# Reading an antibody interface with a bacterial DUF5615 protein

The starting design is an antibody Fv that sits across helices and strands of a bacterial DUF5615 domain-containing protein. The first two binding loops of its heavy chain (HC) face a charged, largely helical patch, while CDR-H3 and the light chain (LC) reach from there onto the strands.

Target sequence: MRILADENIDAQLVLELRNLGEDVVFIAELNPGIKDQEVFDIASVEKRILLTSDKDFGEIVFRQKKITEGVILLRLSGLSISNKISKLLTLIKDHKPEIPHSFSVVTKNNIRIRRR

Starting design: VH: QVQLVESGGGVVRPGRSLRLSCAASGFTFSSYEMNWVRQAPGKGLEWVAYINRRSSIIYYRDSVKGRFTISRDDSKNTLYLQMNSLRTEDTAVYYCARAEFLFNENGDLSLVMDVWGLGTTVTVSS VL: DIVMTQSPLSLSVTPGEPASISCRSSQSLVNDYGMNFLDWYLQKPGHSPQLLIYLVSTRFSGVPDRFSGSGSGTEYTLKISRVEAEDVGVYYCMQNSDSSITFGQGTKLEIK

In silico complex, binder last:
Amino acid sequence: MRILADENIDAQLVLELRNLGEDVVFIAELNPGIKDQEVFDIASVEKRILLTSDKDFGEIVFRQKKITEGVILLRLSGLSISNKISKLLTLIKDHKPEIPHSFSVVTKNNIRIRRR
Amino acid sequence: QVQLVESGGGVVRPGRSLRLSCAASGFTFSSYEMNWVRQAPGKGLEWVAYINRRSSIIYYRDSVKGRFTISRDDSKNTLYLQMNSLRTEDTAVYYCARAEFLFNENGDLSLVMDVWGLGTTVTVSS
Amino acid sequence: DIVMTQSPLSLSVTPGEPASISCRSSQSLVNDYGMNFLDWYLQKPGHSPQLLIYLVSTRFSGVPDRFSGSGSGTEYTLKISRVEAEDVGVYYCMQNSDSSITFGQGTKLEIK
Repeated sequence: MRILADENIDAQLVLELRNLGEDVVFIAELNPGIKDQEVFDIASVEKRILLTSDKDFGEIVFRQKKITEGVILLRLSGLSISNKISKLLTLIKDHKPEIPHSFSVVTKNNIRIRRR
Repeated sequence: QVQLVESGGGVVRPGRSLRLSCAASGFTFSSYEMNWVRQAPGKGLEWVAYINRRSSIIYYRDSVKGRFTISRDDSKNTLYLQMNSLRTEDTAVYYCARAEFLFNENGDLSLVMDVWGLGTTVTVSS
Repeated sequence: DIVMTQSPLSLSVTPGEPASISCRSSQSLVNDYGMNFLDWYLQKPGHSPQLLIYLVSTRFSGVPDRFSGSGSGTEYTLKISRVEAEDVGVYYCMQNSDSSITFGQGTKLEIK
């Protein structure tokens, strides 16, 4: 998958996705401090699935419709990095064909996927 | 306990300004989106403005655009509404409301107003 | 703005009897992901509004199961299977499907 990771995503999660062979651009490596709107524009122009932990993307995905390749929202605040990695790997292993063009939410207890 | 308390209401003449405040307690204010909703005397609810956590996404109802400014100060756990060029039709009780993202069993996500303040009264009359 | 129209605007119900409130939107509230952004709020006399139902049919925490919601597209219904005295107040439908939130006019529920 082609993924754009928001600057708030743990760098270790980006590393694990790349180790699985995913094509990940990480905002923190390119332009830290970039505004949310510019992140959304990059994801749209480069046709990347947005990976974020910021729930404000619900507004932009549903109301502004700027992100069409899909969004992965991580709601894993408070988990150890090893547990965050485990949840992310479960998403990829079990649900990869469903992620493109979907709104996917990963919590400590479950994975929710809403196809466009 | 989770609480929102509005203040700054009063009686003013048309064309004047007021600044409303909403003091939050009992939760991490910086983690939540916020709304202002008003209710004219004897009338229904009317949404006024929305602000996200970072103040990077702000919406207004059309009738207040250019006159009202929503803002927040996370260091003070306070939401603001600056109301300029007030009109008689702005007369209302003003509520602040905390927004929360909730999921249902199907994995659908909605942004709701789960906590409301007590309201502060604004009267605009000549 | 999406116009929300409630019916009836007022109703009077005998305790223990059902009540039904309808809400129509000027356009579909269903988004590109098939999500349906229709909520119900209750304002009891002398109180601030409170969330009752979200996403058409999902009860908020602490809301009794005698409250149920249904509908899709432009037509929505709130039902109370057996009205109790504590249910008195004004009920509002609300859409949150675009950048402008709108409420219905409200339906006042009274006990006979």

Residues are numbered sequentially along each chain, not by an antibody scheme. All structures and effects on binding are a prediction model's presumably reasonable guesses, and none has been measured.

## CDR-H3 and CDR-L1 on the strands

Q: What does HC Phe103Tyr do to the starting design?

A: The mutant ranks worse. The phenylalanine, in CDR-H3, rests against target Arg75 and Val105. Tyrosine adds only a hydroxyl, which may be awkward to fit or bury here, but the mutant cannot be placed reliably enough to tell.

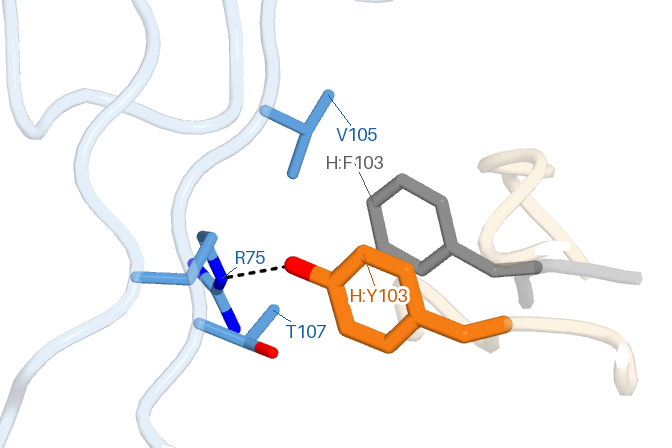
HC Phe103Tyr, with the old side chain in gray, the new one in orange, and target Arg75, Val105 and Thr107 in blue. These views use one predicted model apiece and draw its polar contacts as dashes; the description keeps to bonds found in a majority of the models.

Q: What if HC Phe103Tyr is paired with LC Tyr33Gln?

A: Together they are predicted to be very damaging. LC Tyr33 nestles among target Val61, Phe62, Ser102, Phe103, Arg114 and Arg116, and makes a backbone hydrogen bond to that Arg114. The mutant's placement is uncertain. Since it fares worse than HC Phe103Tyr alone, losing the LC ring probably adds a cost of its own.

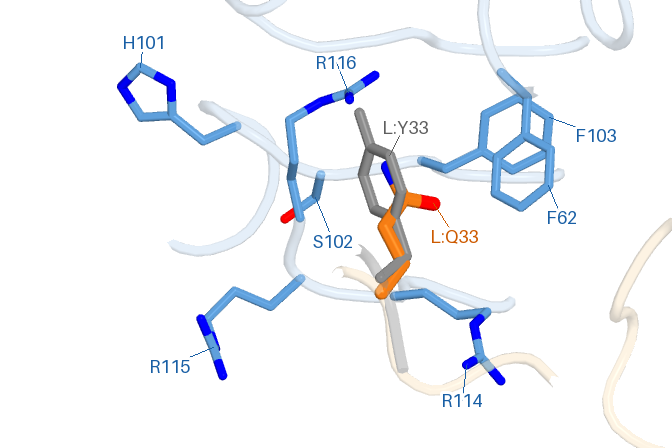
LC Tyr33Gln among target Phe62, Phe103, Arg114 and Arg116.

Q: How does LC Tyr33Glu fare by itself?

A: It ranks far worse. Glutamate could in principle pair with the target arginines nearby, yet no dependable complex emerges. A charge seems a poor replacement for a broad ring against target Val61, Phe62 and Phe103.

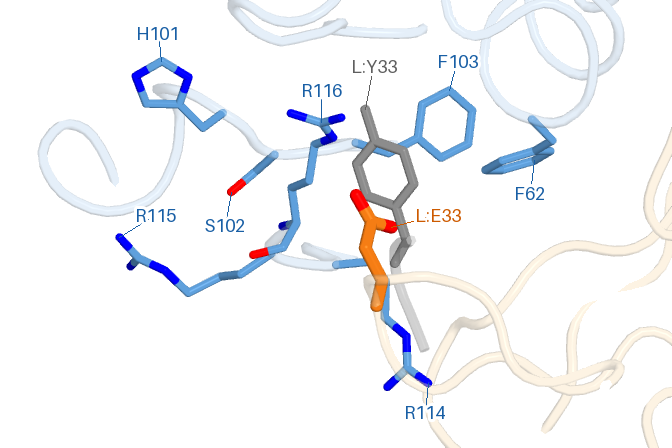
LC Tyr33Glu, overlaid on the earlier design's pose, near target Phe62, Phe103, Arg114 and Arg116.

Q: What happens next door with LC Asp32Lys?

A: This substitution is expected to hurt. The aspartate lies against target Arg116 and forms a salt bridge with it. Lysine would turn that attraction into repulsion, a likely explanation even though its own position is unresolved.

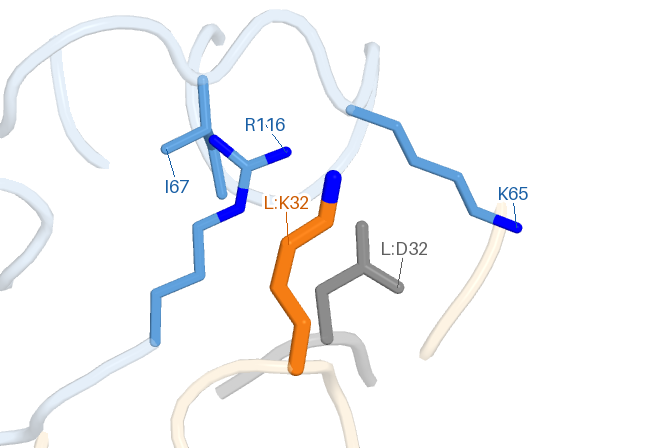
LC Asp32Lys beside target Lys65, Ile67 and Arg116.

## Along CDR-H3 and the neighbouring LC loops

Q: What is the effect of HC Leu111Glu?

A: It is predicted to be severely harmful. The leucine only grazes target Glu59, and the mutant has no trustworthy docked arrangement. Placing one carboxylate near another may be the problem, or the leucine may help shape its own loop.

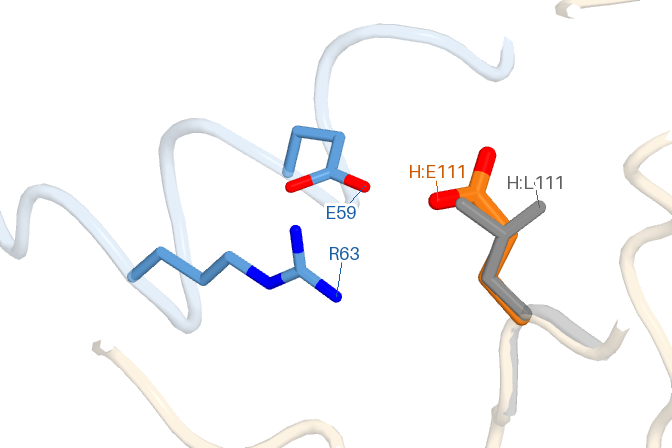
HC Leu111Glu, overlaid on the earlier design's pose, with target Glu59 and Arg63.

Q: Does HC Asn104Gln make a difference?

A: It ranks worse, so the starting design is still the running best. The asparagine has no consistent contact with the target, and the glutamine mutant, longer by one methylene, cannot be positioned with confidence. The contacts do not explain this result.

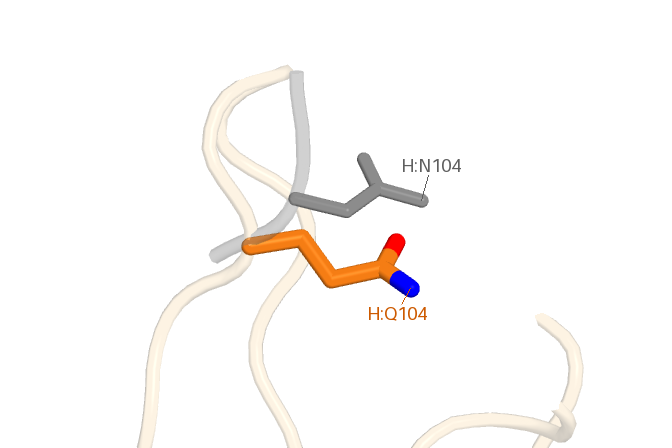
HC Asn104Gln, with no target residue near enough to draw.

Q: How does HC Gly107Asp compare?

A: It is expected to help, and it becomes the running best. Glycine merely brushes target Arg112, whereas aspartate forms a salt bridge with target Arg75 and sits against target Val105. An acid plausibly suits this arginine-rich surface. Elsewhere, HC Phe103 gives up its contact with target Val105, while HC Ile57 and HC Tyr59 settle against target Glu59, the tyrosine adding a hydrogen bond.

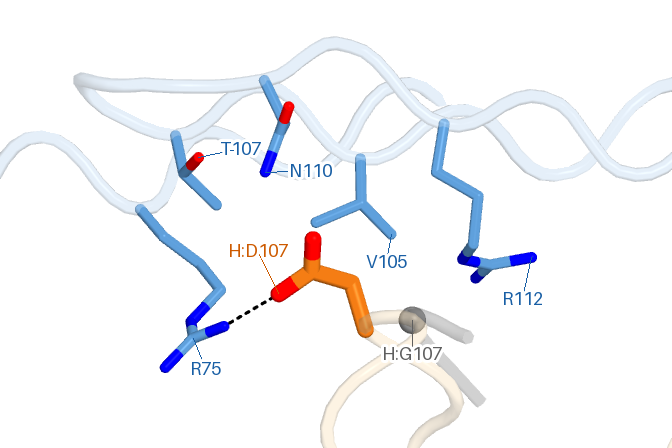
HC Gly107Asp, with the old binder overlaid on the new pose, near target Arg75, Val105, Asn110 and Arg112.

Q: What comes of combining HC Glu100Asp with LC Ser97Val?

A: The pair is predicted to be advantageous, and both substitutions join the running best. The shorter acid keeps the salt bridge to target Lys55. Valine, like the serine before it, only skims target Phe62 and Arg63. Nearby, LC Tyr33 gains a backbone hydrogen bond to target Arg114, a type of contact also seen at the start. The loops may fit subtly better, but neither substitution can be credited separately.

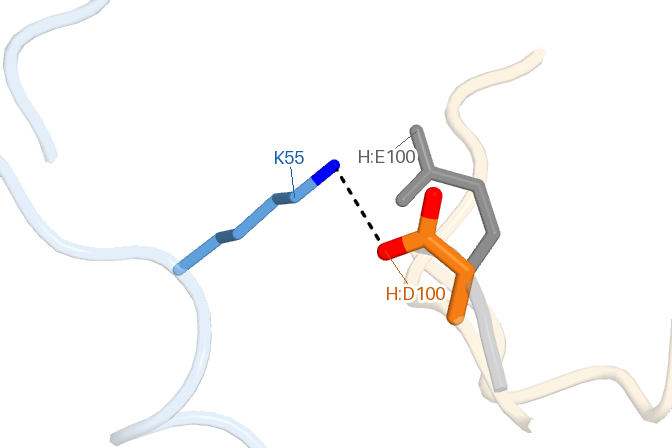
HC Glu100Asp next to target Lys55.

Q: And HC Phe103Ser together with LC Asn31Asp?

A: This mutant ranks far worse. In the running best, HC Phe103 leans on target Lys55, Leu73 and Arg75, while LC Asn31 hardly reaches target Phe62. Serine would remove most of that packing, and aspartate would bring a charge near a nonpolar ring. The modelled complex is unreliable, and either change or both could be responsible.

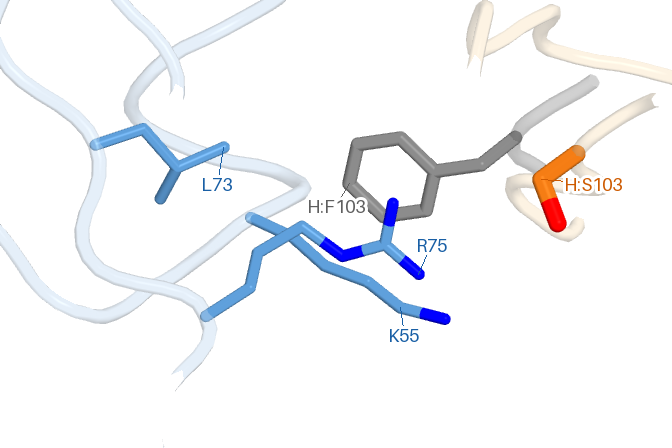
HC Phe103Ser with target Lys55, Leu73 and Arg75.

## CDR-L1 between helix and strands

Q: Where does LC Tyr33His rank?

A: It ranks worse than the running best. Histidine still meets target Phe62, Ser102, Phe103, Arg114 and Arg116, but loses the contact with target Val61 and the backbone hydrogen bond to target Arg114. LC Met35 also parts from target Phe103. The smaller, more polar ring appears to fill the site less well. HC Phe103 regains target Val105 and HC Asp107 hydrogen-bonds to target Asn110, apparently without making up the difference.

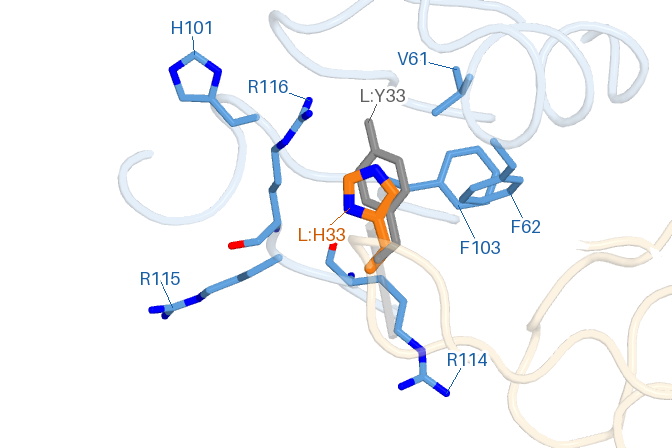
LC Tyr33His among target Val61, Phe62, Phe103, Arg114 and Arg116.

Q: What about LC Tyr33Asn?

A: It is expected to hurt badly. A short amide probably cannot span the target's helix and strands as tyrosine does, and the prediction offers no clear binding position for it.

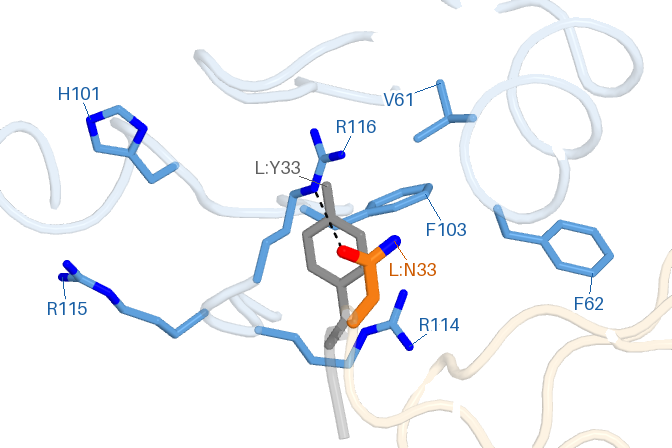
LC Tyr33Asn near target Val61, Phe62, Phe103, Arg114 and Arg116.

## CDR-H2 at the acidic patch

Q: What follows from the charge reversal HC Arg54Asp?

A: It is predicted to be helpful and is carried forward. The arginine forms salt bridges with target Asp36, Asp54 and Asp56. Aspartate gives these up and lies against target Lys35 and Asp36, with backbone-mediated hydrogen bonds to both. HC Arg53 picks up a salt bridge to target Asp36, and HC Ser56 meets target Lys35. This rearrangement seems to outweigh two costs: the new acid is close to the like charge of target Asp36, and LC Asp32 loses its salt bridge to target Arg116.

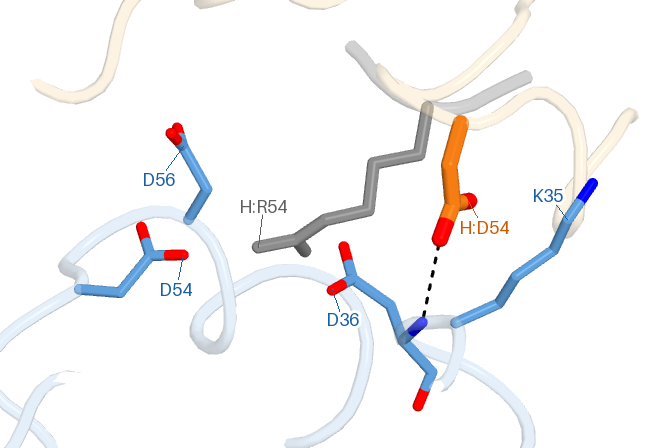
HC Arg54Asp with target Lys35, Asp36, Asp54 and Asp56.

## CDR-L1 around target Phe62

Q: How does the design respond to LC Tyr33Lys?

A: The substitution is predicted to be highly damaging. Lysine lacks the flat ring that lies against target Phe62 and Phe103, and it would bring positive charge toward target Arg114 and Arg116. Both may matter, although the mutant's contacts cannot be read reliably.

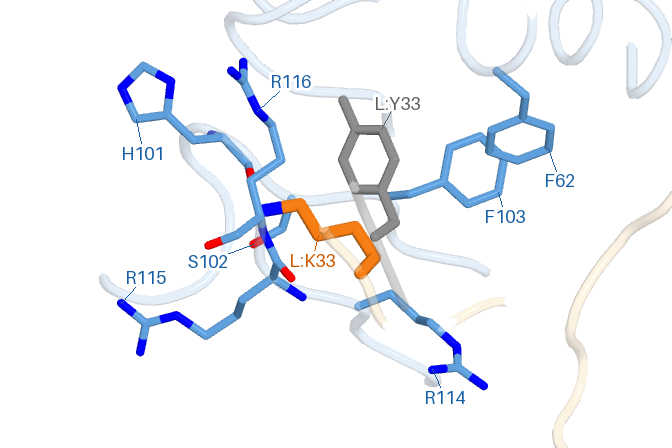
LC Tyr33Lys, overlaid on the earlier design's pose, with target Phe62, Phe103, Arg114 and Arg116.

Q: What does LC Phe37Trp change?

A: It is predicted to be tolerated, ranking about the same, and the running best keeps phenylalanine. Tryptophan retains the contact with target Phe62 and extends to target Arg63, while LC Asp32 reaches target Lys65. However, HC Phe101 loses touch with target Glu59, as does HC Leu109 with target Lys55, so gains and losses may cancel.

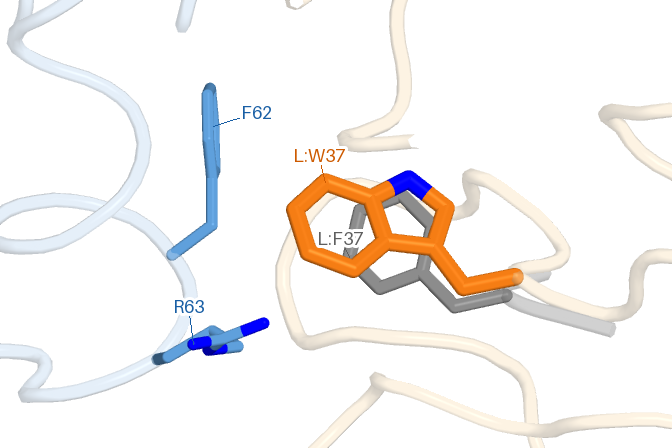
LC Phe37Trp beside target Phe62 and Arg63.

## CDR-H1 facing target Asp56

Q: What is the outcome of HC Glu33Asn?

A: The mutant ranks better and becomes the running best. Glutamate holds a negative charge close to target Asp56, whereas neutral asparagine forms a hydrogen bond with it. Trading repulsion for a polar partnership is the likely benefit. Elsewhere, LC Asp32 comes to rest on target Arg116, and HC Tyr59 loses its packing against target Gln64.

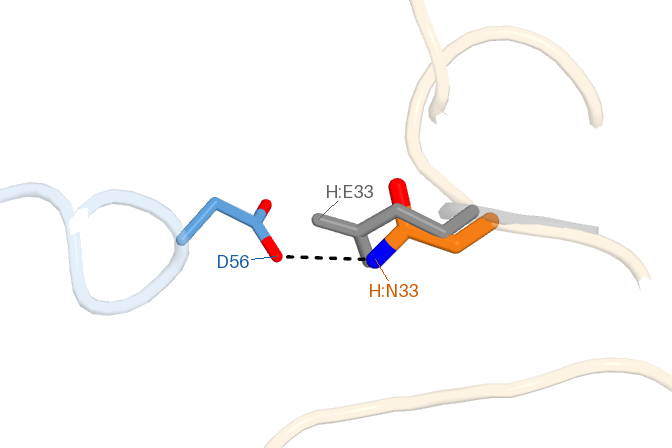
HC Glu33Asn facing target Asp56.

## The whole interface

The overall best design carries HC Glu33Asn, Arg54Asp, Glu100Asp and Gly107Asp, along with LC Ser97Val. It ranks far better than the start, and its interface is predicted with confidence.

Final design: VH: QVQLVESGGGVVRPGRSLRLSCAASGFTFSSYNMNWVRQAPGKGLEWVAYINRDSSIIYYRDSVKGRFTISRDDSKNTLYLQMNSLRTEDTAVYYCARADFLFNENDDLSLVMDVWGLGTTVTVSS VL: DIVMTQSPLSLSVTPGEPASISCRSSQSLVNDYGMNFLDWYLQKPGHSPQLLIYLVSTRFSGVPDRFSGSGSGTEYTLKISRVEAEDVGVYYCMQNVDSSITFGQGTKLEIK

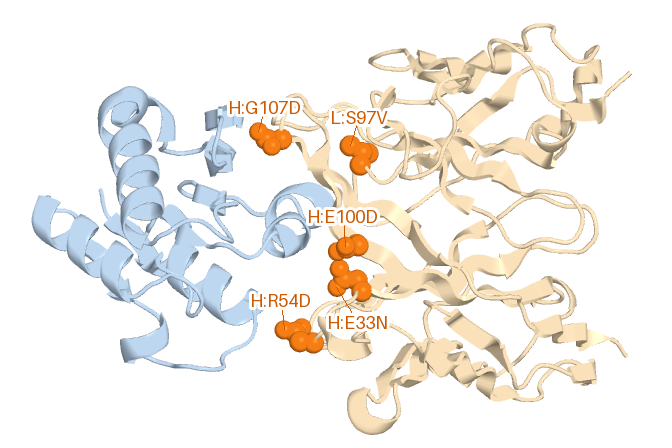
The final complex, with the target in pale blue, the binder in pale orange and side chains that differ from the start as orange spheres.

The predictions favor large aromatic and nonpolar side chains around target Phe62 and Phe103. LC Tyr33 is the clearest case: every replacement tried ranks lower, with ring-bearing histidine losing least. LC Met35, LC Phe37 and HC Leu109 complete that packing, and tryptophan is tolerated at LC position 37. Beside target Leu73 and Arg75, phenylalanine is the preferred residue among those tried at HC position 103.

Around this core, the predictions favor acids facing the target's basic residues. HC Asp100 pairs with target Lys55, HC Asp107 with target Arg75, HC Asp108 with target Arg112 and Arg114, and LC Asp32 with target Arg116. At the acidic patch they favor a mixture: a neutral hydrogen-bonding residue at HC position 33, HC Arg53 for salt bridges, and a short acid at HC position 54 beside target Lys35.

The changes to avoid, on these predictions, are removing the ring at LC position 33, putting a positive charge at LC position 32 and putting an acid at HC position 111. Even conservative substitutions at HC positions 103 and 104 are expected to hurt.